The target was an alpha/beta fold hydrolase from Facklamia hominis: MLLDHVDRLSPDRMIILDGAIITQDFMNTTIEEELAFTRQYIRANQLDMDSDTISTLLKIKFNADCDLFDRALQVPTLLLLADSPEELLEYKRAKVERHRHQTMIKSCFIANTSHDFHTEKPKEIAKAIRDFLSNDV

The starting binder was a nanobody, numbered here sequentially along its chain: DVQLVESGGGLVQPGGSLRLSCAASESISTVKYLAWYRQGPGEQRELVAVINYFGLTTYADSVKGRFTISRDNAKNMVYLLMSNLRPEDTAVYYCNRLGQEPWGQGTQVTVSS

Backbone model:
Amino acid sequence: MLLDHVDRLSPDRMIILDGAIITQDFMNTTIEEELAFTRQYIRANQLDMDSDTISTLLKIKFNADCDLFDRALQVPTLLLLADSPEELLEYKRAKVERHRHQTMIKSCFIANTSHDFHTEKPKEIAKAIRDFLSNDV
Amino acid sequence: DVQLVESGGGLVQPGGSLRLSCAASESISTVKYLAWYRQGPGEQRELVAVINYFGLTTYADSVKGRFTISRDNAKNMVYLLMSNLRPEDTAVYYCNRLGQEPWGQGTQVTVSS
């Protein structure tokens, strides 16, 4: 569900579409809200997932509150980011800048887009992906 | 601390449509989940629809395909578009942050011929 916009390549590269970097320092939520949403989403989409297992994993994820930059990534990763709404853009820019020395993650903002930017500007997304995959290969 | 005020309820005939509005007192752009609930006579309050910060939605089975939740962060508004209304949709509708206190006054929707 949360990874619906995340595409994965072969085990030697990864591509992330506008996800994985927003943490609780910005987004106001509680574990109860996360559980309520996840259970409703599972039910509404008829997903075959064990409720107790999902609840346990979600609590672990919520308490860890980690983003992509906190992970020890093993493969080059392209992070494509939408540039709206403005408050979220400011947060994303600050986080990317804070980790500008990271060489495993290449971050790229796609101008004039929302979270659904793969449908709004498919050519720009495709070009960014092609450039990443063909760069030095 | 975000206050949410519901409006747009009323009397409508079966098969009709109605749009509920929810005005927020502060910016909702950092509010991860916004929801509509309803409470029919003598019933417990039930979750009807949820929308997250980038527009992913979920619905109760009883309203799926007939109701649409949306949010407009620029206007600090949440909406519920209700179509093909049925008598069993009669309830007080509440806008809320996934069950957080306090609840608003709600807006009454009555579906009756």
């Amino acid at each position: 569900m949360l990874l619906d916009h995340v595409d994965r390549l072969s085990p030697d590269r990864m591509i992330i579409l506008d996800g994985a970097i927003i943490t609780q320092d910005f987004m106001n939520t509680t574990i109860e809200e996360e559980l309520a949403f996840t259970r409703q989403y599972i039910r509404a989409n008829q997903l075959d997932m064990d409720s107790d297992t999902i609840s346990t994993l979600l609590k672990i994820k919520f308490n860890a509150d980690c983003d992509l930059f906190d992970r020890a990534l093993q493969v080059p990763t392209l992070l494509l980011l939408a540039d709206s709404p403005e408050e979220l853009l400011e947060y994303k820019r600050a986080k990317v800048e804070r980790h500008r020395h990271q060489t495993m993650i290449k971050s790229c903002f796609i101008a004039n887009t929302s979270h659904d930017f793969h449908t709004e500007k498919p050519k720009e997304i495709a070009k960014a992906i092609r450039d990443f995959l063909s760069n030095d290969v | 601390d975000v206050q949410l005020v519901e409006s747009g309820g009323g009397l409508v005939q079966p098969g009709g449509s109605l749009r509920l509005s929810c005005a927020a007192s502060e910016s909702i752009s950092t509010v991860k989940y916004l929801a509509w609930y309803r409470q029919g006579p003598g019933e417990q309050r039930e979750l009807v629809a949820v929308i997250n910060y980038f527009g992913l939605t979920t619905y109760a089975d009883s309203v799926k395909g007939r109701f649409t939740i949306s949010r407009d962060n620029a206007k600090n508004m949440v909406y519920l578009l209700m179509s093909n209304l049925r008598p069993e949709d009669t309830a007080v509708y509440y806008c809320n942050r996934l069950g957080q206190e306090p609840w608003g006054q709600g807006t009454q929707v009555t579906v009756s011929s």

All structures and outcomes were computed predictions, not measurements.

## Variant 1: Phe54→Met

Binder Phe54, in CDR2, rested against target His115. The sequence containing Phe54→Met was predicted to bind more loosely. The model could not place this variant reliably, so a preference for a ring beside the histidine was only a guess. The starting design remained the current lead.

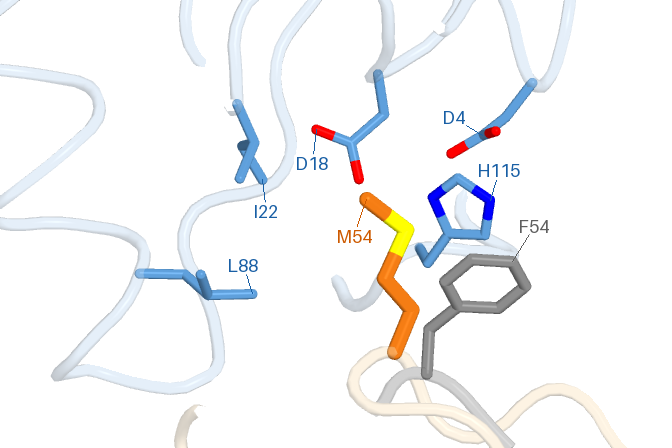
Phe54→Met with target Asp4, Asp18, Ile22, Leu88 and His115 (old side chain gray, new orange, target blue). Here and below, any dashes link polar atoms that lie close in one sampled model; the text goes by what most predictions agree on, which may be fewer bonds.

## Variant 2: Ser29→Leu/Phe54→Tyr/Leu98→Met

Ser29 in CDR1 grazed target Glu87, Phe54 met target His115, and Leu98 in CDR3 lay against target Glu33 and Phe37. In simulations, this variant was predicted to bind more favorably than the current lead, and replaced it.

On the target, Leu29 reached Phe26 and Glu87, Tyr54 kept His115, and Met98 added Ala36, although binder Leu56 and Lys64 lost contacts. Broader nonpolar packing may have helped, but no single change could be credited.

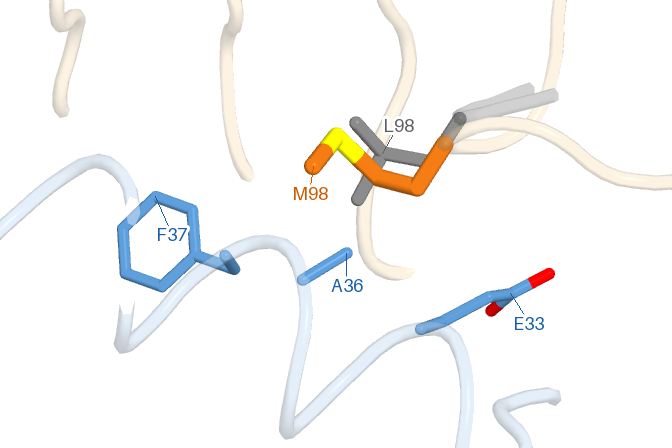
Leu98→Met with target Glu33, Ala36 and Phe37.

## Variant 3: Leu29→Ser/Tyr54→Phe/Thr58→Val

Leu29 touched target Phe26 and Glu87, Tyr54 met target His115, and Thr58 in CDR2 skimmed target Phe37, Gln40 and Tyr41. Together, the changes were a large setback for predicted binding.

Val58 settled against those three helix residues and Phe54 kept its histidine contact, while Ser29 lost target Phe26. The two reversions may have cost more than valine offered, though the effects could not be separated.

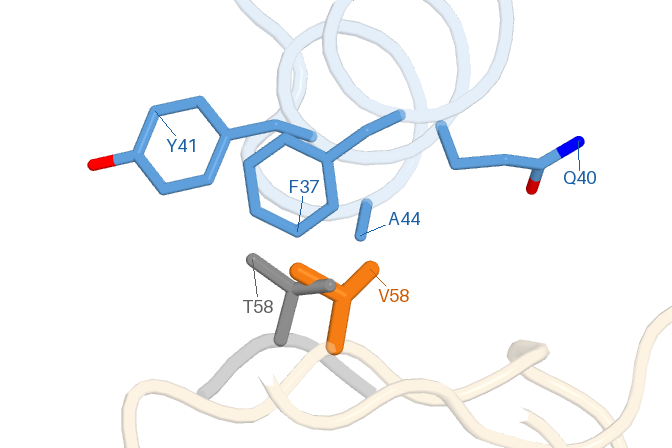
Thr58→Val with target Phe37, Gln40, Tyr41 and Ala44.

## Variant 4: Tyr53→Phe

Tyr53 in CDR2 sat among target Ile22, Met27 and Leu88. The model suggested that Tyr53→Phe left affinity about where it was, and the current lead stayed. Phe53 traded target Leu88 for Phe26, and binder Tyr54 gained target Ile22. The hydroxyl seemed dispensable in this greasy patch.

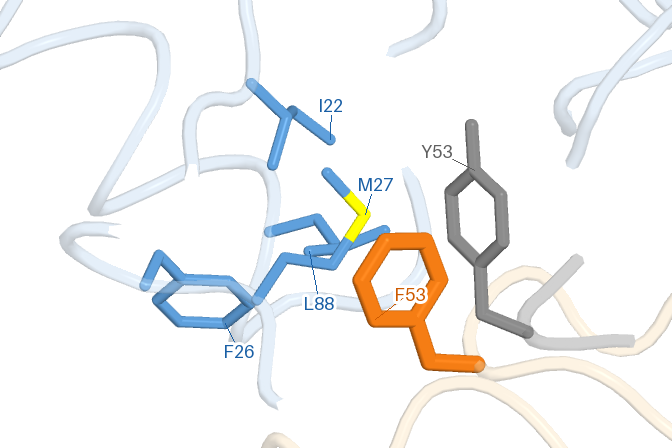
Tyr53→Phe with target Ile22, Phe26, Met27 and Leu88.

## Variant 5: Tyr53→Phe/Gly55→Arg/Thr58→Ile

Within CDR2, Tyr53 occupied that same patch, Gly55 had no stable partner, and Thr58 only brushed the target helix. Under these changes, predicted affinity went up, and the variant became the current lead.

Phe53 contacted target Ile22, Phe26, Met27 and Leu88, Arg55 reached target Pro85, and Ile58 pressed against target Phe37 and Tyr41. Binder Leu29 lost target Phe26. Since Tyr53→Phe alone had been neutral, the gain probably involved Arg55, Ile58 or the combination.

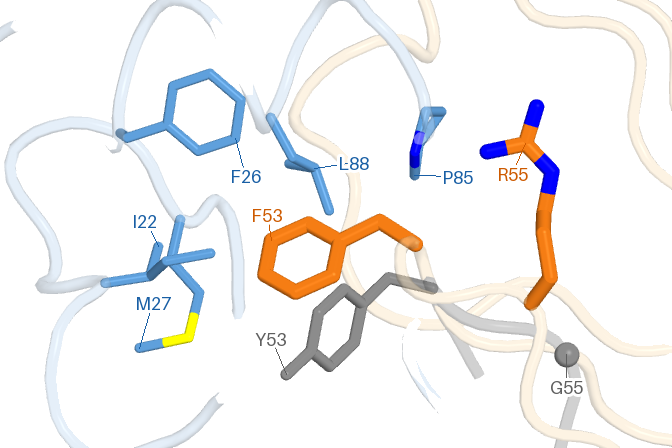
Tyr53→Phe/Gly55→Arg with target Ile22, Phe26, Met27, Pro85 and Leu88.

## Variant 6: Leu29→His/Lys32→Ser/Phe53→Trp

Leu29 touched target Glu87, and Phe53 filled the nonpolar patch. Lys32 in CDR1 formed a salt bridge with target Glu34 and a backbone hydrogen bond with target Asn28. The sequence containing these changes was predicted to bind far more loosely.

No dependable arrangement emerged. Removing the charge pair or crowding the patch with tryptophan were plausible but unconfirmed causes.

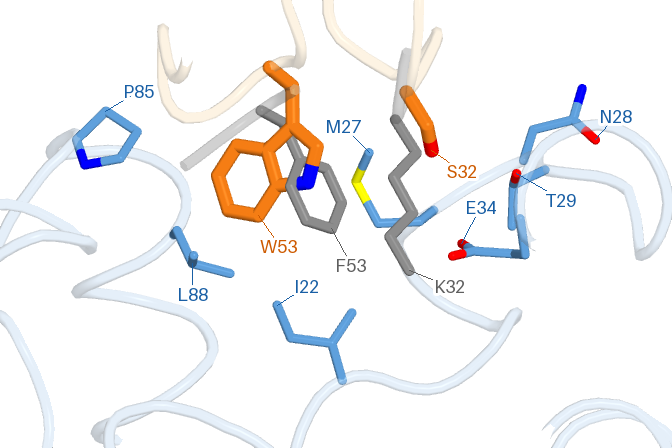
Lys32→Ser/Phe53→Trp with target residues including Met27, Asn28, Glu34 and Leu88.

## Variant 7: Arg97→His

Arg97 in CDR3 hydrogen-bonded to both the backbone and side chain of target Asn28 and formed a salt bridge with target Glu33. The Arg97→His variant was computed to bind much less favorably than the current lead.

His97 made only a hydrogen bond to that glutamate. Shorter and mostly uncharged, histidine apparently could not link the target's loop and helix as arginine had.

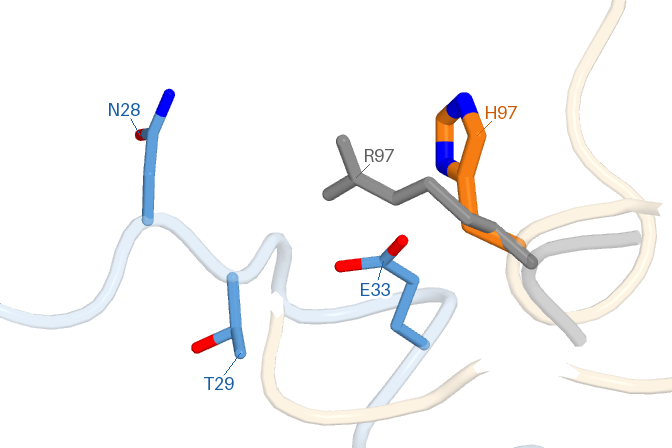
Arg97→His with target Asn28, Thr29 and Glu33.

## Variant 8: Thr30→Trp/Tyr33→Phe/Ile58→Trp

In CDR1, Thr30 touched target Phe26 and Asn28, while Tyr33 lay against target Glu33 and Phe37 and hydrogen-bonded to target Glu34. Ile58 covered target Phe37 and Tyr41. Introduced together, the changes were a major setback for computed binding.

The complex was too uncertain to read contacts from. Two bulky tryptophans may simply not have fitted.

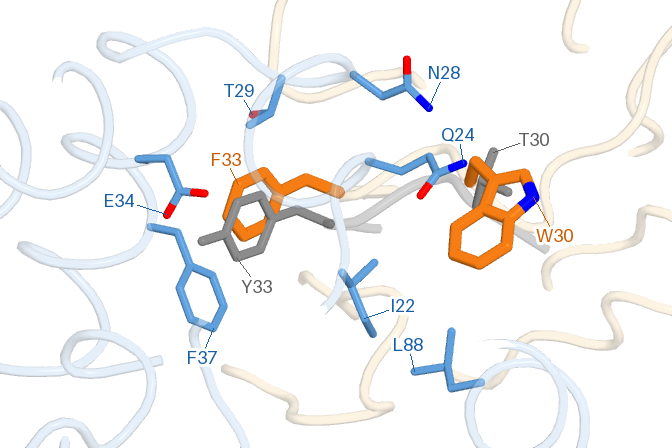
Thr30→Trp/Tyr33→Phe with target residues including Asn28, Glu34 and Phe37.

## Variant 9: Gln100→Arg

Gln100 in CDR3 hydrogen-bonded to the target's Thr30 and Glu33. The model suggested that Gln100→Arg left affinity lower than before.

Arg100 gained a salt bridge with target Glu33, but binder Lys32 and Arg97 each lost a hydrogen bond to target Asn28, and Phe53 lost target Phe26. The new charge pair seemingly did not repay the disturbance elsewhere.

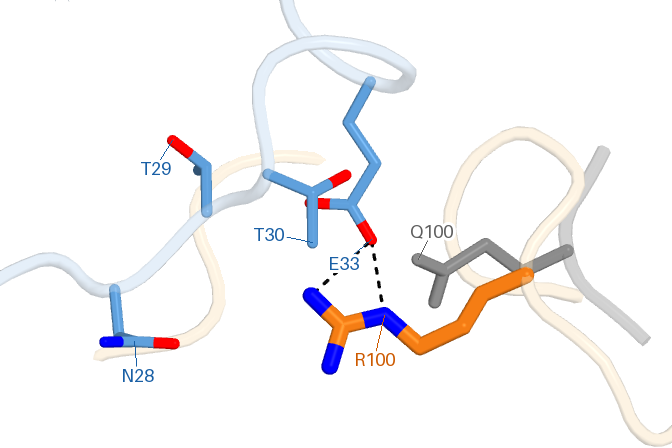
Gln100→Arg with target Asn28, Thr29, Thr30 and Glu33.

## Variant 10: Thr30→Lys

Binder Thr30 leaned on target Phe26 and shared a backbone hydrogen bond with target Asn28. Under Thr30→Lys, predicted affinity went down. Lys30 kept both interactions, so the contacts did not explain the loss.

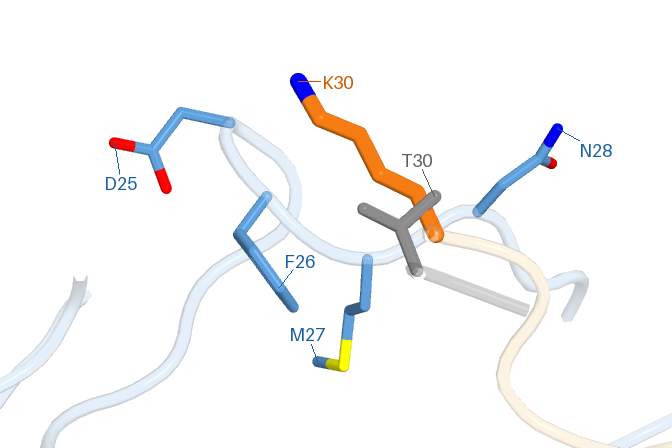
Thr30→Lys with target Asp25, Phe26, Met27 and Asn28.

## Variant 11: Leu29→Lys

Binder Leu29 touched only target Glu87. The sequence containing Leu29→Lys was predicted to bind more tightly and became the current lead.

Lys29 lay against the same glutamate, and binder Leu56 regained target Phe37. A positive side chain probably suited this acidic neighbor better than leucine, although no salt bridge appeared.

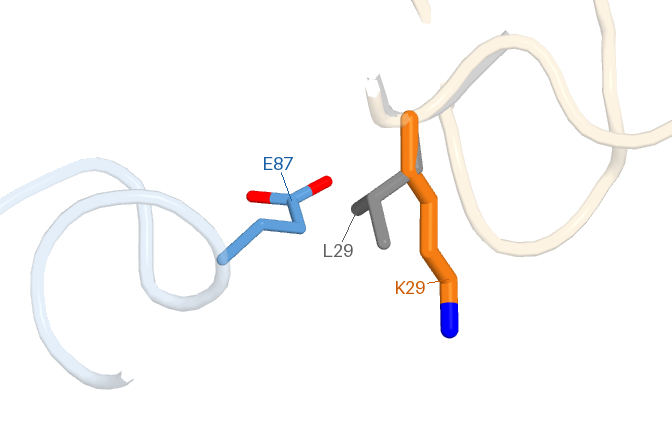
Leu29→Lys with target Glu87.

## Variant 12: Gln100→His

In the current lead, Gln100 rested on target Glu33. In simulations, the Gln100→His variant was predicted to bind less favorably.

His100 added a hydrogen bond to that glutamate, yet binder Lys32 and Arg97 again each lost one to target Asn28. As with arginine here, a local gain seemed to come at the expense of more valuable bonds.

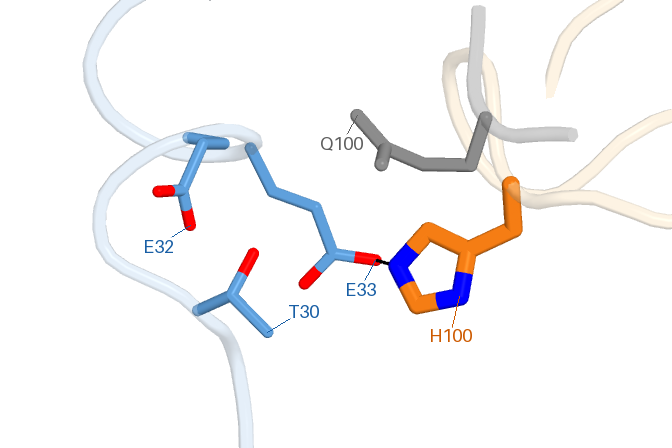
Gln100→His with target Thr30, Glu32 and Glu33.

## Variant 13: Lys32→Asn/Phe53→Met/Tyr54→Phe

Lys32 paired with target Glu34, Phe53 sat in the nonpolar patch, and Tyr54 touched target Ile22, Leu88 and His115. This combination was a large setback for predicted binding.

Asn32 replaced the salt bridge with a hydrogen bond and lost target Thr29. Met53 lost target Ile22, while Phe54 kept all three partners. Weaker charge pairing and reduced packing could both have contributed.

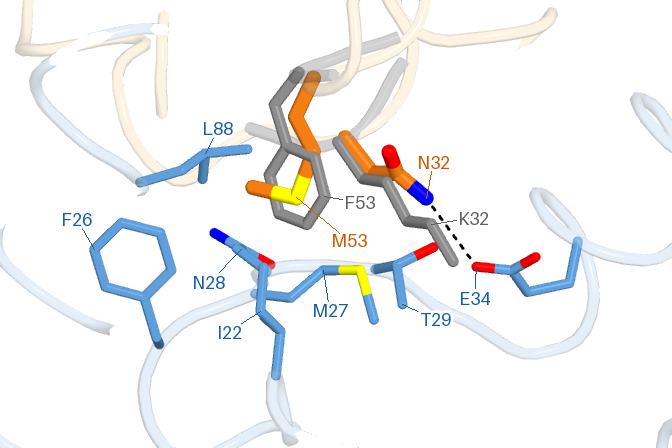
Lys32→Asn/Phe53→Met with target residues including Ile22, Thr29 and Glu34.

## Variant 14: Lys29→Leu/Thr30→Gly/Gln100→Arg

Lys29 touched target Glu87, binder Thr30 held target Phe26 and Asn28, and Gln100 met target Glu33. The model suggested that these changes left affinity far lower than before.

Leu29 kept its partner, but Gly30 barely reached the target. Arg100 bonded to target Glu33 and the Asn28 backbone, while binder positions 30, 32 and 97 each lost a hydrogen bond to that asparagine. Leu29 and Arg100 had each compared poorly alone, and flexible glycine may have further loosened CDR1.

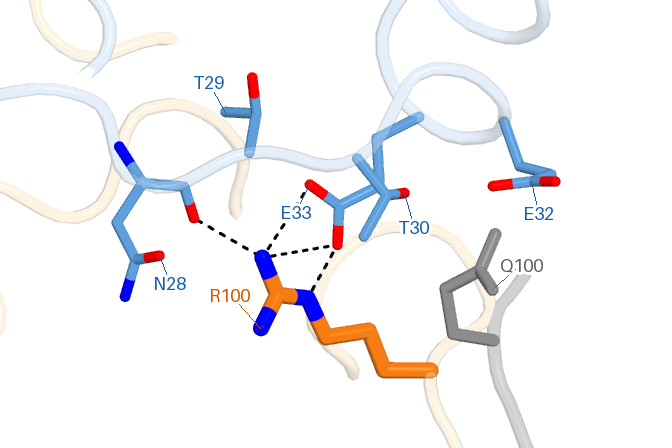
Gln100→Arg with target Asn28, Thr29, Thr30, Glu32 and Glu33.

## Variant 15: Tyr33→Gln/Asn52→Thr/Met98→Asn

Binder Tyr33 and Met98 both lay against target Glu33 and Phe37, and Asn52 in CDR2 grazed the latter. Under these changes, predicted affinity fell sharply.

Gln33 and Thr52 contacted target Phe37, but Asn98 gave up methionine's packing for a hydrogen bond to target Gln40. Two hydrogen bonds to target Asn28 also vanished. Polar amides probably made a poorer cover for this helix face.

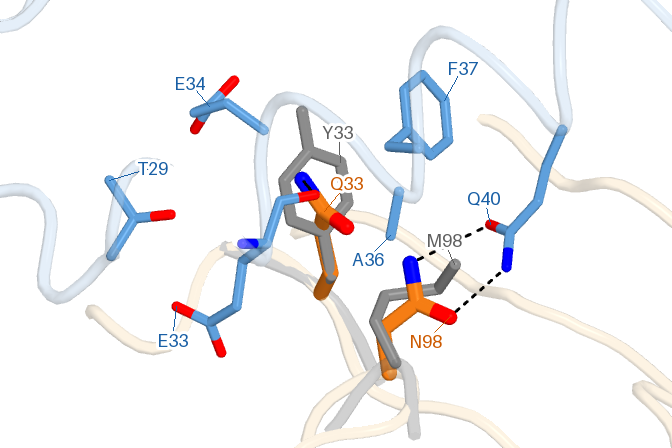
Tyr33→Gln/Met98→Asn with target residues including Glu33, Ala36, Phe37 and Gln40.

## Variant 16: Tyr33→His

Binder Tyr33 touched target Glu33, Glu34 and Phe37, hydrogen-bonding to Glu34. The sequence containing Tyr33→His was predicted to bind about as tightly, and the current lead stayed.

His33 kept only target Phe37, while binder Ile58 gained target Gln40. Ring contact with the phenylalanine perhaps mattered more than tyrosine's hydrogen bond.

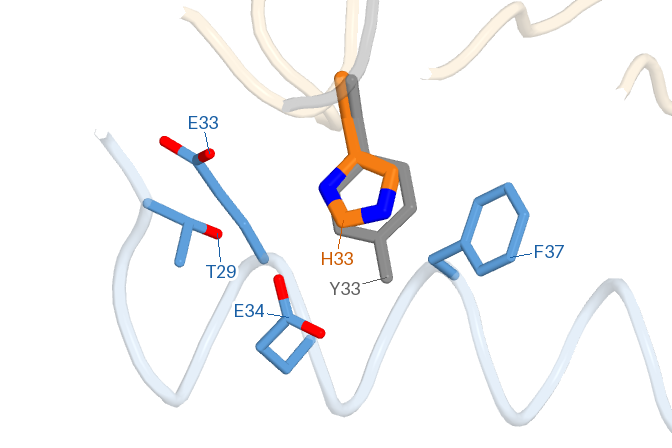
Tyr33→His with target Thr29, Glu33, Glu34 and Phe37.

## The final design

Variant 11 was the best overall, carrying Ser29→Lys/Tyr53→Phe/Phe54→Tyr/Gly55→Arg/Thr58→Ile/Leu98→Met relative to the start. Its interface was modelled confidently, and its predicted binding was far better than the starting design's.

Its sequence was: DVQLVESGGGLVQPGGSLRLSCAASESIKTVKYLAWYRQGPGEQRELVAVINFYRLTIYADSVKGRFTISRDNAKNMVYLLMSNLRPEDTAVYYCNRMGQEPWGQGTQVTVSS

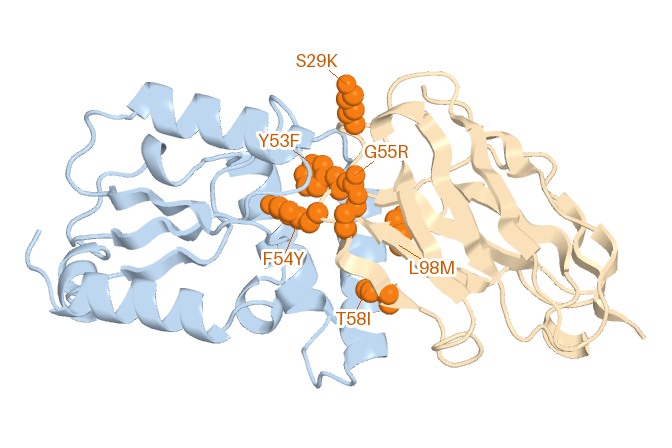
The final complex, with the target pale blue, the binder pale orange and side chains differing from the start as orange spheres.

## What the target wanted

The predictions favored a polar core with nonpolar packing around it. Binder Arg97 linked target Asn28 and Glu33, Thr30 and Lys32 bonded to the target's Asn28 backbone, and Lys32 paired with target Glu34. At position 29, lysine beat leucine beside target Glu87.

For packing, they favored aromatic rings at binder positions 53 and 54, near target Ile22, Leu88 and His115, and binder Ile58, Met98 and a ring at 33 around target Phe37. Support for binder Lys32, Phe53, Arg55, Ile58 and Met98 came only from combined changes.

The predictions argued against histidine at 97, lysine at 30, methionine at 54, and arginine or histidine at 100, as well as the combinations bringing in tryptophan or putting amides on the helix face. New polar contacts were repeatedly a poor trade when existing hydrogen bonds to target Asn28 were lost.